Side-chain replacements in a minibinder against a Curtobacterium effector-binding protein

The target was an effector-binding domain-containing protein from Curtobacterium.

Target sequence: MSTAPTFEQRAATNCAVISAEVTMASIADDLPPLIGRVAGFLAEHGRASSGPPFWRYRVIDMSGVLTVEVGFPVAETLDVPTGTPGDVVPGVLPAGTYATMVHVGHPDGLLDATSALLAWADGAGVVWDRTLGSDGEHWACRLEEYLSDPAEEPDLTKWRTRLAFKTAD

Starting binder sequence: NEKVSFAQYWVYMRIYEKYAAENEDGKLSEEEIEEEVFEILKKHAGVNRKKFKKLKKLYDKYAKQ

All structures and changes in binding were predicted by computation, and none was checked by measurement.

After A45W, the first trial, the binder was predicted to bind far more loosely than the starting design. Ala45 lay in a binder loop against the target's Leu156, and with tryptophan there the binder could not be placed reliably on the target. The site probably had room for a methyl group but not an indole ring.

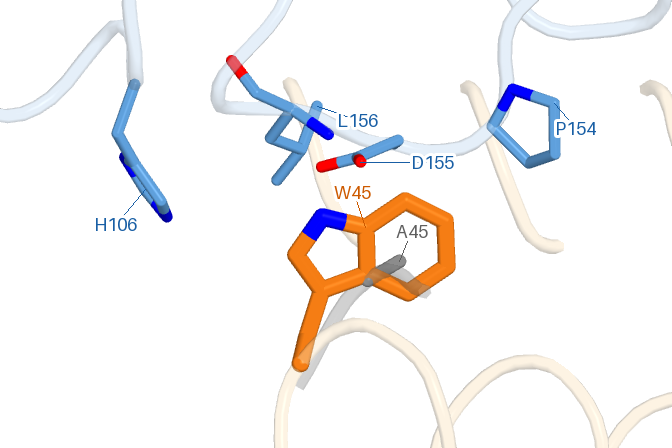
A45W near target His106, Pro154, Asp155 and Leu156, with the old side chain gray, the new one orange and target residues blue. The close-ups each come from a single predicted structure, whose polar contacts are dashed; the text counts only contacts that most of the models share.

K54H on the binder left predicted binding about level with the incumbent, still the starting design. Lys54, in helix 3, had formed a salt bridge with the target's Asp29, which histidine only grazed. The charge pair therefore seemed to contribute little.

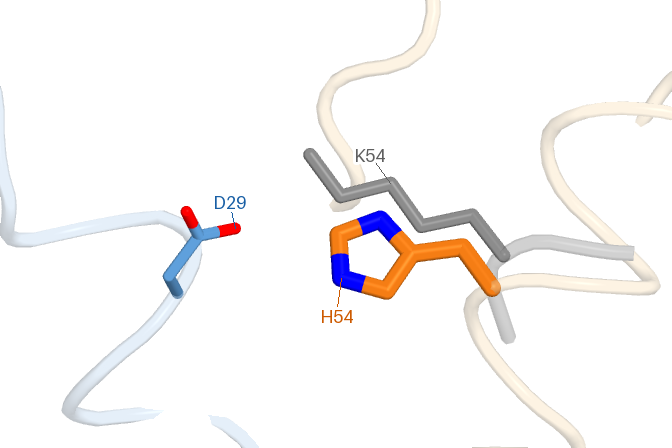
K54H beside target Asp29.

A7L appeared detrimental to predicted binding. Ala7, in the binder's helix 1, had rested against target Leu156 and Trp159, whereas the leucine variant gave no dependable model of the complex. Those neighbors were hydrophobic, so the difficulty was more likely leucine's size or shape than its chemistry.

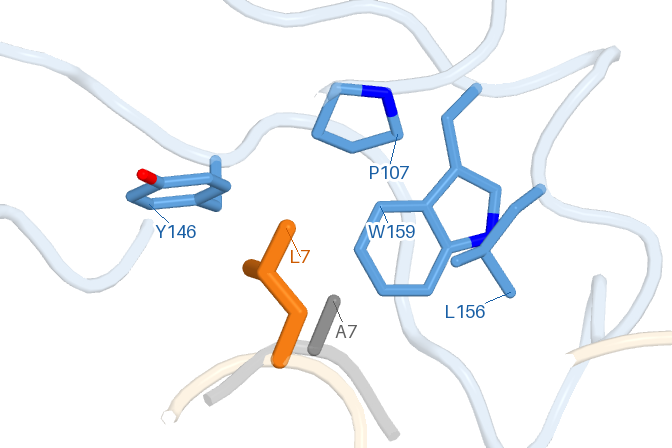
A7L among target Pro107, Tyr146, Leu156 and Trp159.

The F6A variant was computed to bind much like the incumbent and was not kept. Phe6, in helix 1, had touched the target's Pro32, Trp55 and Tyr146, while alanine reached only Pro32. The contacts did not explain why removing a well-surrounded ring cost so little.

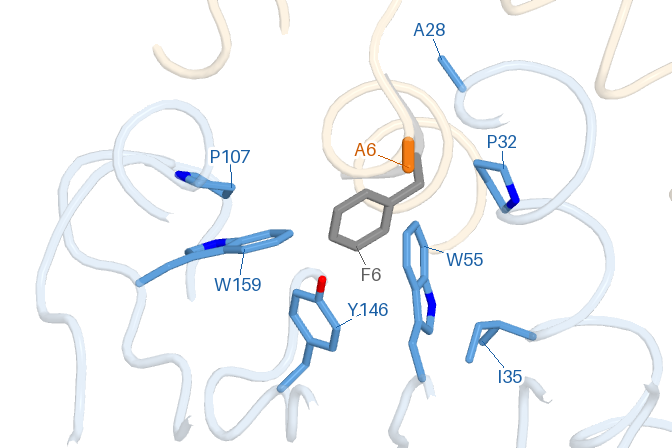
F6A with nearby target residues, including Pro32, Trp55 and Tyr146.

After A7P/I40V, the binder was expected to bind more tightly, and it became the incumbent. Pro7 kept alanine's contacts with target Leu156 and Trp159 and added Pro107, while Val40, in helix 2, lay against target Pro154 as isoleucine had. Elsewhere, binder Lys18 gained a hydrogen bond to the backbone of target Ala151, binder Tyr62 reached target Arg37, and binder Trp10 lost target Tyr146. This trial alone could not divide the credit between the replacements.

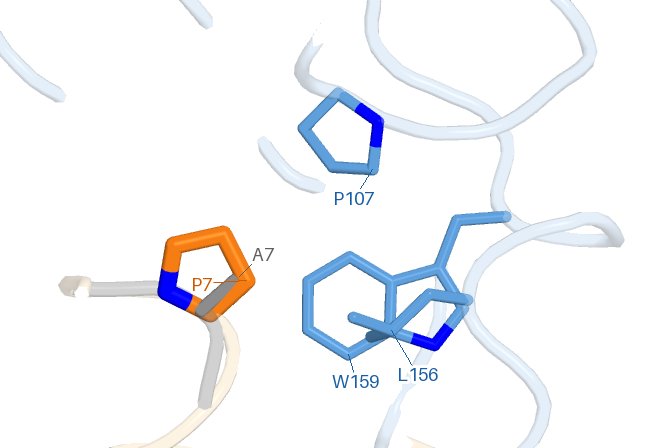
A7P beside target Pro107, Leu156 and Trp159.

K18Q on the binder brought predicted binding down from that of the new incumbent. Lys18, in helix 1, had both leaned on target Ala151 and hydrogen-bonded to its backbone, but glutamine scarcely reached it. The long, charged lysine was probably better suited to a backbone carbonyl at that distance. Binder Tyr62 also lost target Arg37, and a hydrogen bond gained between binder Lys3 and the backbone of target Ala25 did not compensate.

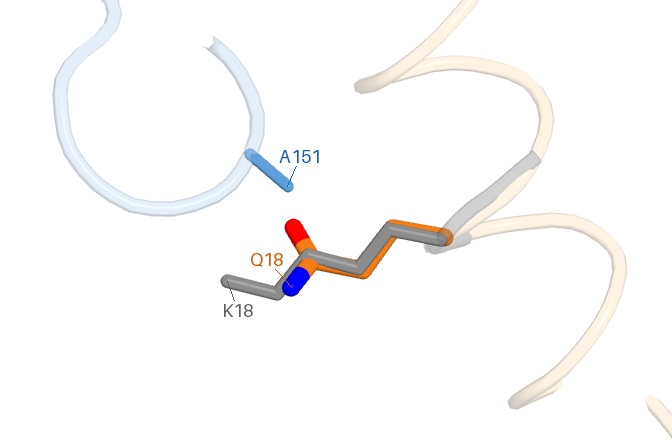
K18Q beside target Ala151.

K18Y appeared strongly detrimental to modelled binding. Tyrosine made no lasting contact with the target, so the hydrogen bond to Ala151 was again lost, although binder Trp10 regained target Tyr146. This supported a role for the flexible lysine, but the contacts did not fully explain why tyrosine cost more than glutamine.

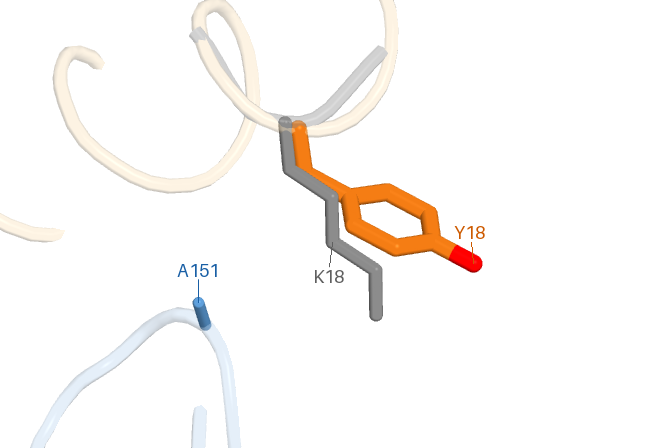
K18Y beside target Ala151.

The P7A variant was predicted to be about equal to the incumbent in binding, and Pro7 stayed. Restoring alanine gave up target Pro107 but preserved Leu156 and Trp159, while binder Trp10 regained target Tyr146 and binder Tyr62 lost target Arg37. Because this variant differed from the start only by I40V, the valine was the likely source of most of the earlier gain, though its own unchanged contact did not show why.

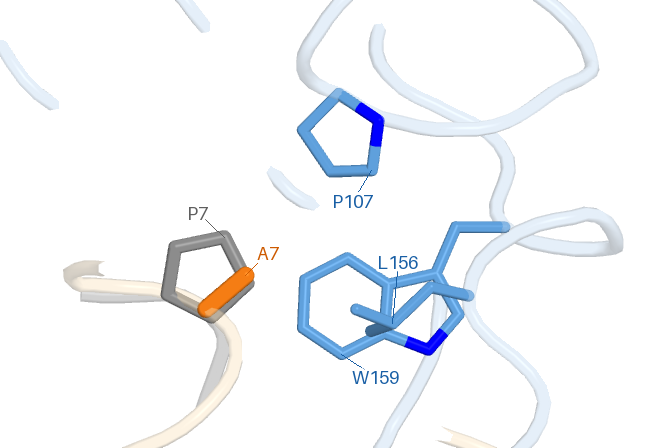
P7A beside target Pro107, Leu156 and Trp159.

After V40A, the binder was expected to bind more loosely. Alanine no longer held contact with target Pro154. Binder Val11 also lost that proline, binder Pro7 lost target Leu156, and the backbone hydrogen bond between binder His44 and Leu156 disappeared. New contacts from binder Lys3 and Leu58 to target Ala25 and Pro33, respectively, did not make up the difference. Valine's moderate bulk may have helped seat the binder along this whole target loop.

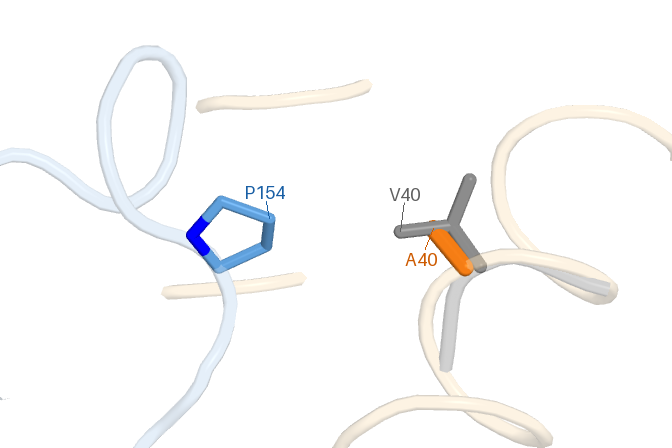
V40A beside target Pro154.

I15F on the binder lowered computed binding relative to the incumbent. Ile15, in helix 1, had only brushed target Pro150, Ala151 and Pro154, and phenylalanine pressed against them all. However, binder Lys18 lost its hydrogen bond to Ala151, binder Val11 lost Pro154, and binder Tyr62 lost target Arg37. The ring apparently made its contacts at the expense of more useful ones.

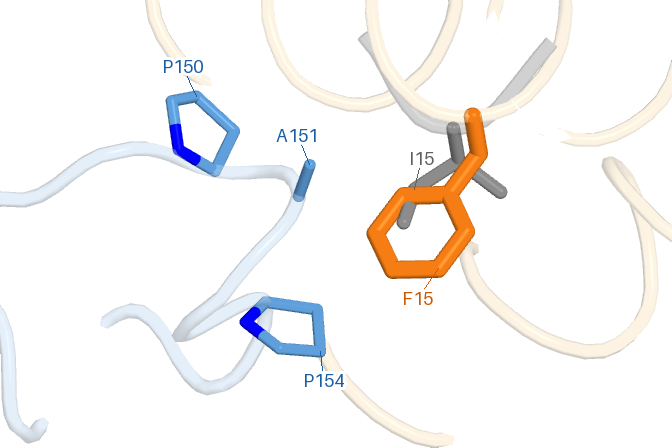
I15F beside target Pro150, Ala151 and Pro154.

K54G appeared harmful to predicted binding. Glycine gave up the salt bridge to target Asp29 and offered no stable contact in its place. Histidine had lost the same bridge without a clear penalty, so a likelier cause was glycine's tendency to destabilize a helix, here the binder's helix 3.

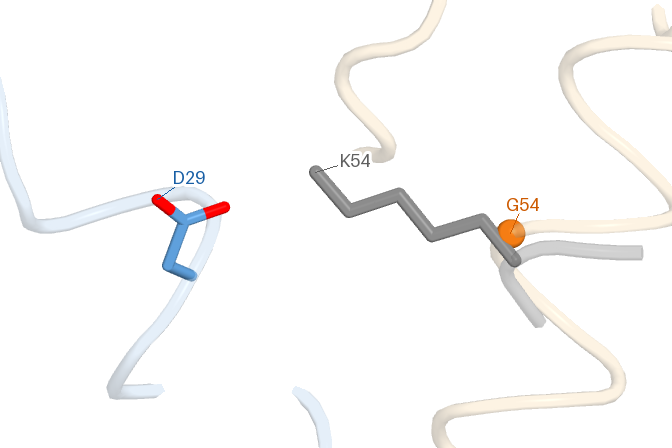
K54G beside target Asp29.

The H44Y variant was predicted to be a stronger binder than the incumbent and took its place. Like histidine, Tyr44 in helix 2 lay against target Pro154 and Asp155, and its backbone hydrogen-bonded to that of target Leu156. The larger ring may have covered the loop more fully, but the unchanged partners left the gain unexplained.

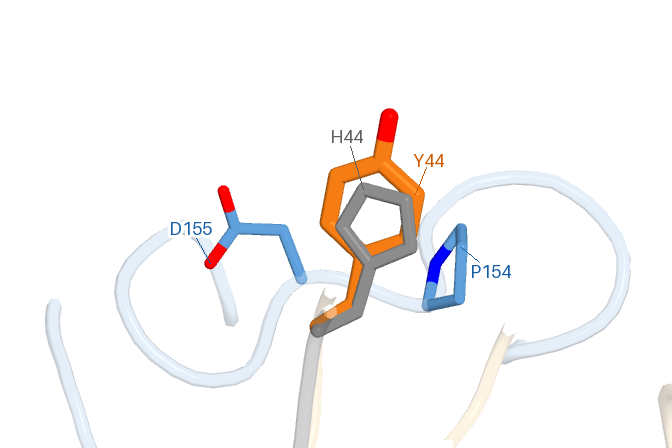
H44Y beside target Pro154 and Asp155.

After M13F, the binder was computed to bind more tightly still, and this replacement joined the incumbent. Met13, in helix 1, had touched target Gly36, and phenylalanine extended the contact to Ala39, although binder Tyr9 lost target Ile35. Glycine and alanine one turn apart leave a shallow patch on a helix, which plausibly suited a flat aromatic ring.

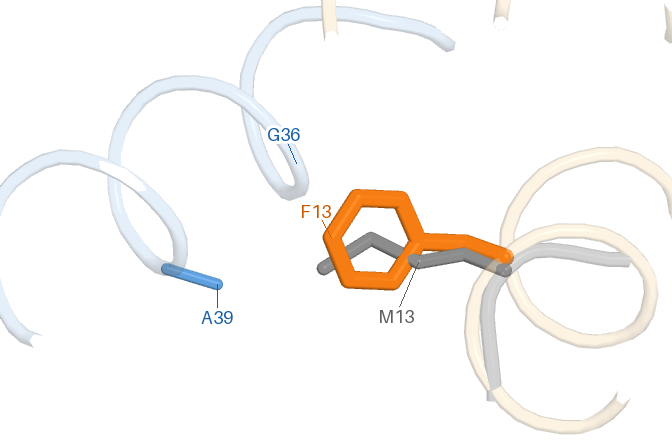
M13F beside target Gly36 and Ala39.

W10V on the binder sent predicted binding far below the incumbent's. From helix 1, Trp10 had contacted the target's Ile35, Pro53, Phe72, Pro150 and Trp159, and with valine no trustworthy bound arrangement emerged. The indole spanned hydrophobic residues from distant parts of the target chain, a pocket that valine was presumably too small to fill.

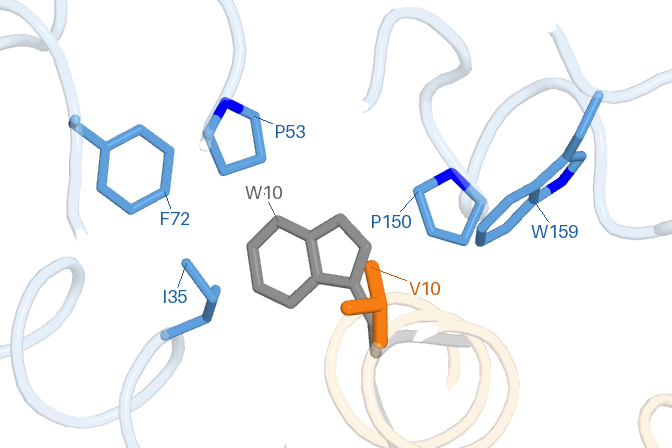
W10V among target Ile35, Pro53, Phe72, Pro150 and Trp159.

W10I/A45L appeared severely detrimental to modelled binding. Where binder Trp10 had occupied its pocket and binder Ala45 had met target Leu156, the placement of the whole binder was now uncertain. Shrinking position 10 and enlarging position 45 had each fared badly before with other side chains, so either replacement, or both, could have been responsible.

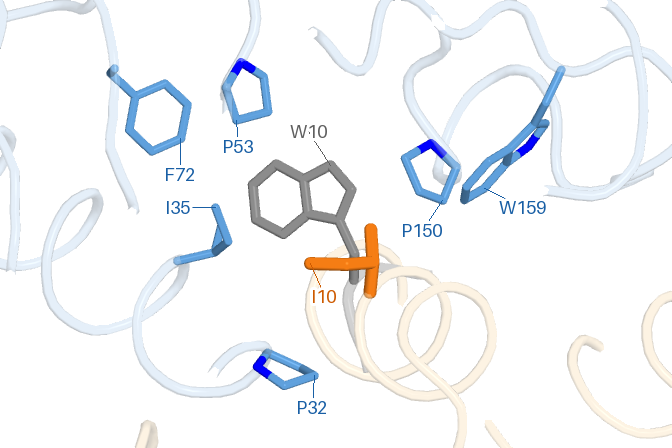
W10I among target Pro32, Ile35, Pro53, Phe72, Pro150 and Trp159.

The P7I/Y9I variant was predicted to be a much weaker binder than the incumbent. In helix 1, Ile7 retained target Pro107, Leu156 and Trp159, but Ile9 touched only target Pro32, where tyrosine had also covered Pro33. Binder Val11 and Phe13 lost target Pro154 and Ala39, respectively, and binder Tyr44 lost its backbone hydrogen bond. Such scattered losses suggested that the binder had shifted. Crowding at position 7 could not be separated from the loss of an aromatic ring against the prolines at position 9.

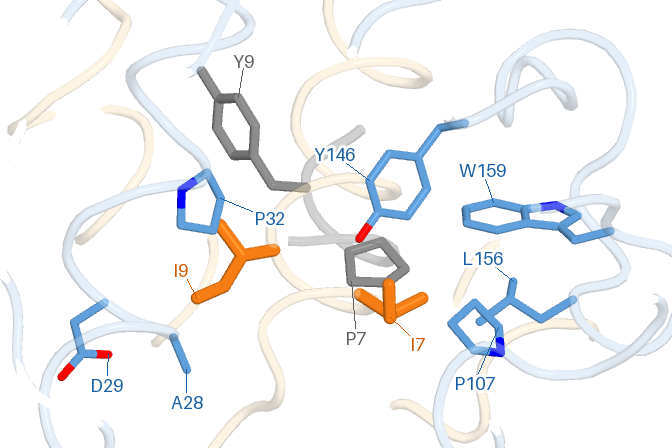
P7I/Y9I with nearby target residues, including Pro32, Pro33, Pro107, Leu156 and Trp159.

After K3H/Y62F, the binder was expected to bind about as before, and neither replacement was kept. Lys3, in a binder loop, had only skimmed target Ala25 and Asp29, whereas histidine rested on Ala28 and hydrogen-bonded to Asp29. Phe62, in helix 3, preserved tyrosine's contacts with target Pro33 and Arg37. Neither the new hydrogen bond nor the tyrosine hydroxyl seemed important, although opposing effects might have cancelled.

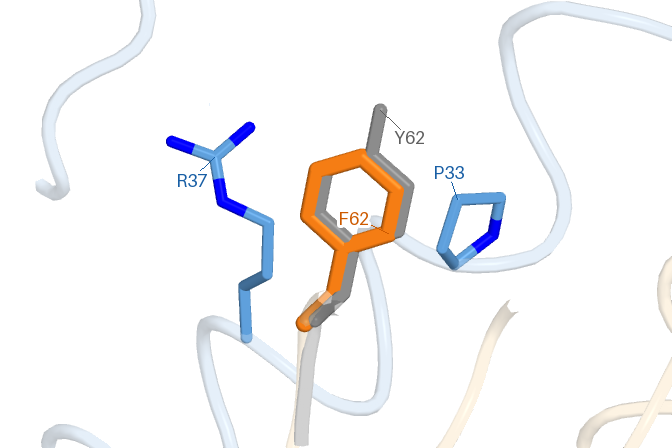
Y62F beside target Pro33 and Arg37.

The best design overall carried A7P/M13F/I40V/H44Y. It was predicted to bind far better than the start, and its interface was modelled with confidence.

Final binder sequence: NEKVSFPQYWVYFRIYEKYAAENEDGKLSEEEIEEEVFEVLKKYAGVNRKKFKKLKKLYDKYAKQ

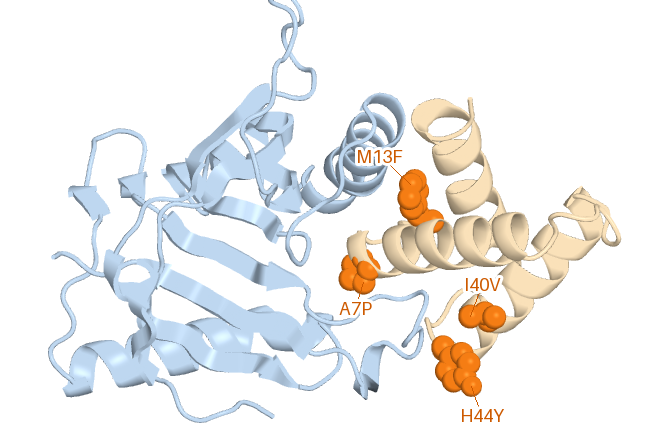
The final complex, with the target pale blue, the binder pale orange and the side chains that differ from the start as orange spheres.

Taken together, the predictions favored a binder whose helix 1 placed tryptophan at position 10 in the target's hydrophobic pocket, phenylalanine at 13 over target Gly36 and Ala39, and lysine at 18 by the backbone of target Ala151. Along the target loop from Pro154 to Leu156, they favored a medium-sized valine at binder position 40, tyrosine at 44 and a small alanine at 45, with compact proline or alanine at 7. Binder Tyr9 covered target Pro32 and Pro33, binder Val11 added hydrophobic contact, and binder Arg14 paired with target Asp149, but none of these was tested alone. There was some latitude at binder positions 6 and 54, and perhaps at 3 and 62. The predictions disfavored a small aliphatic residue at 10, leucine at 7, phenylalanine at 15, glutamine or tyrosine at 18, alanine at 40, tryptophan at 45 and glycine at 54.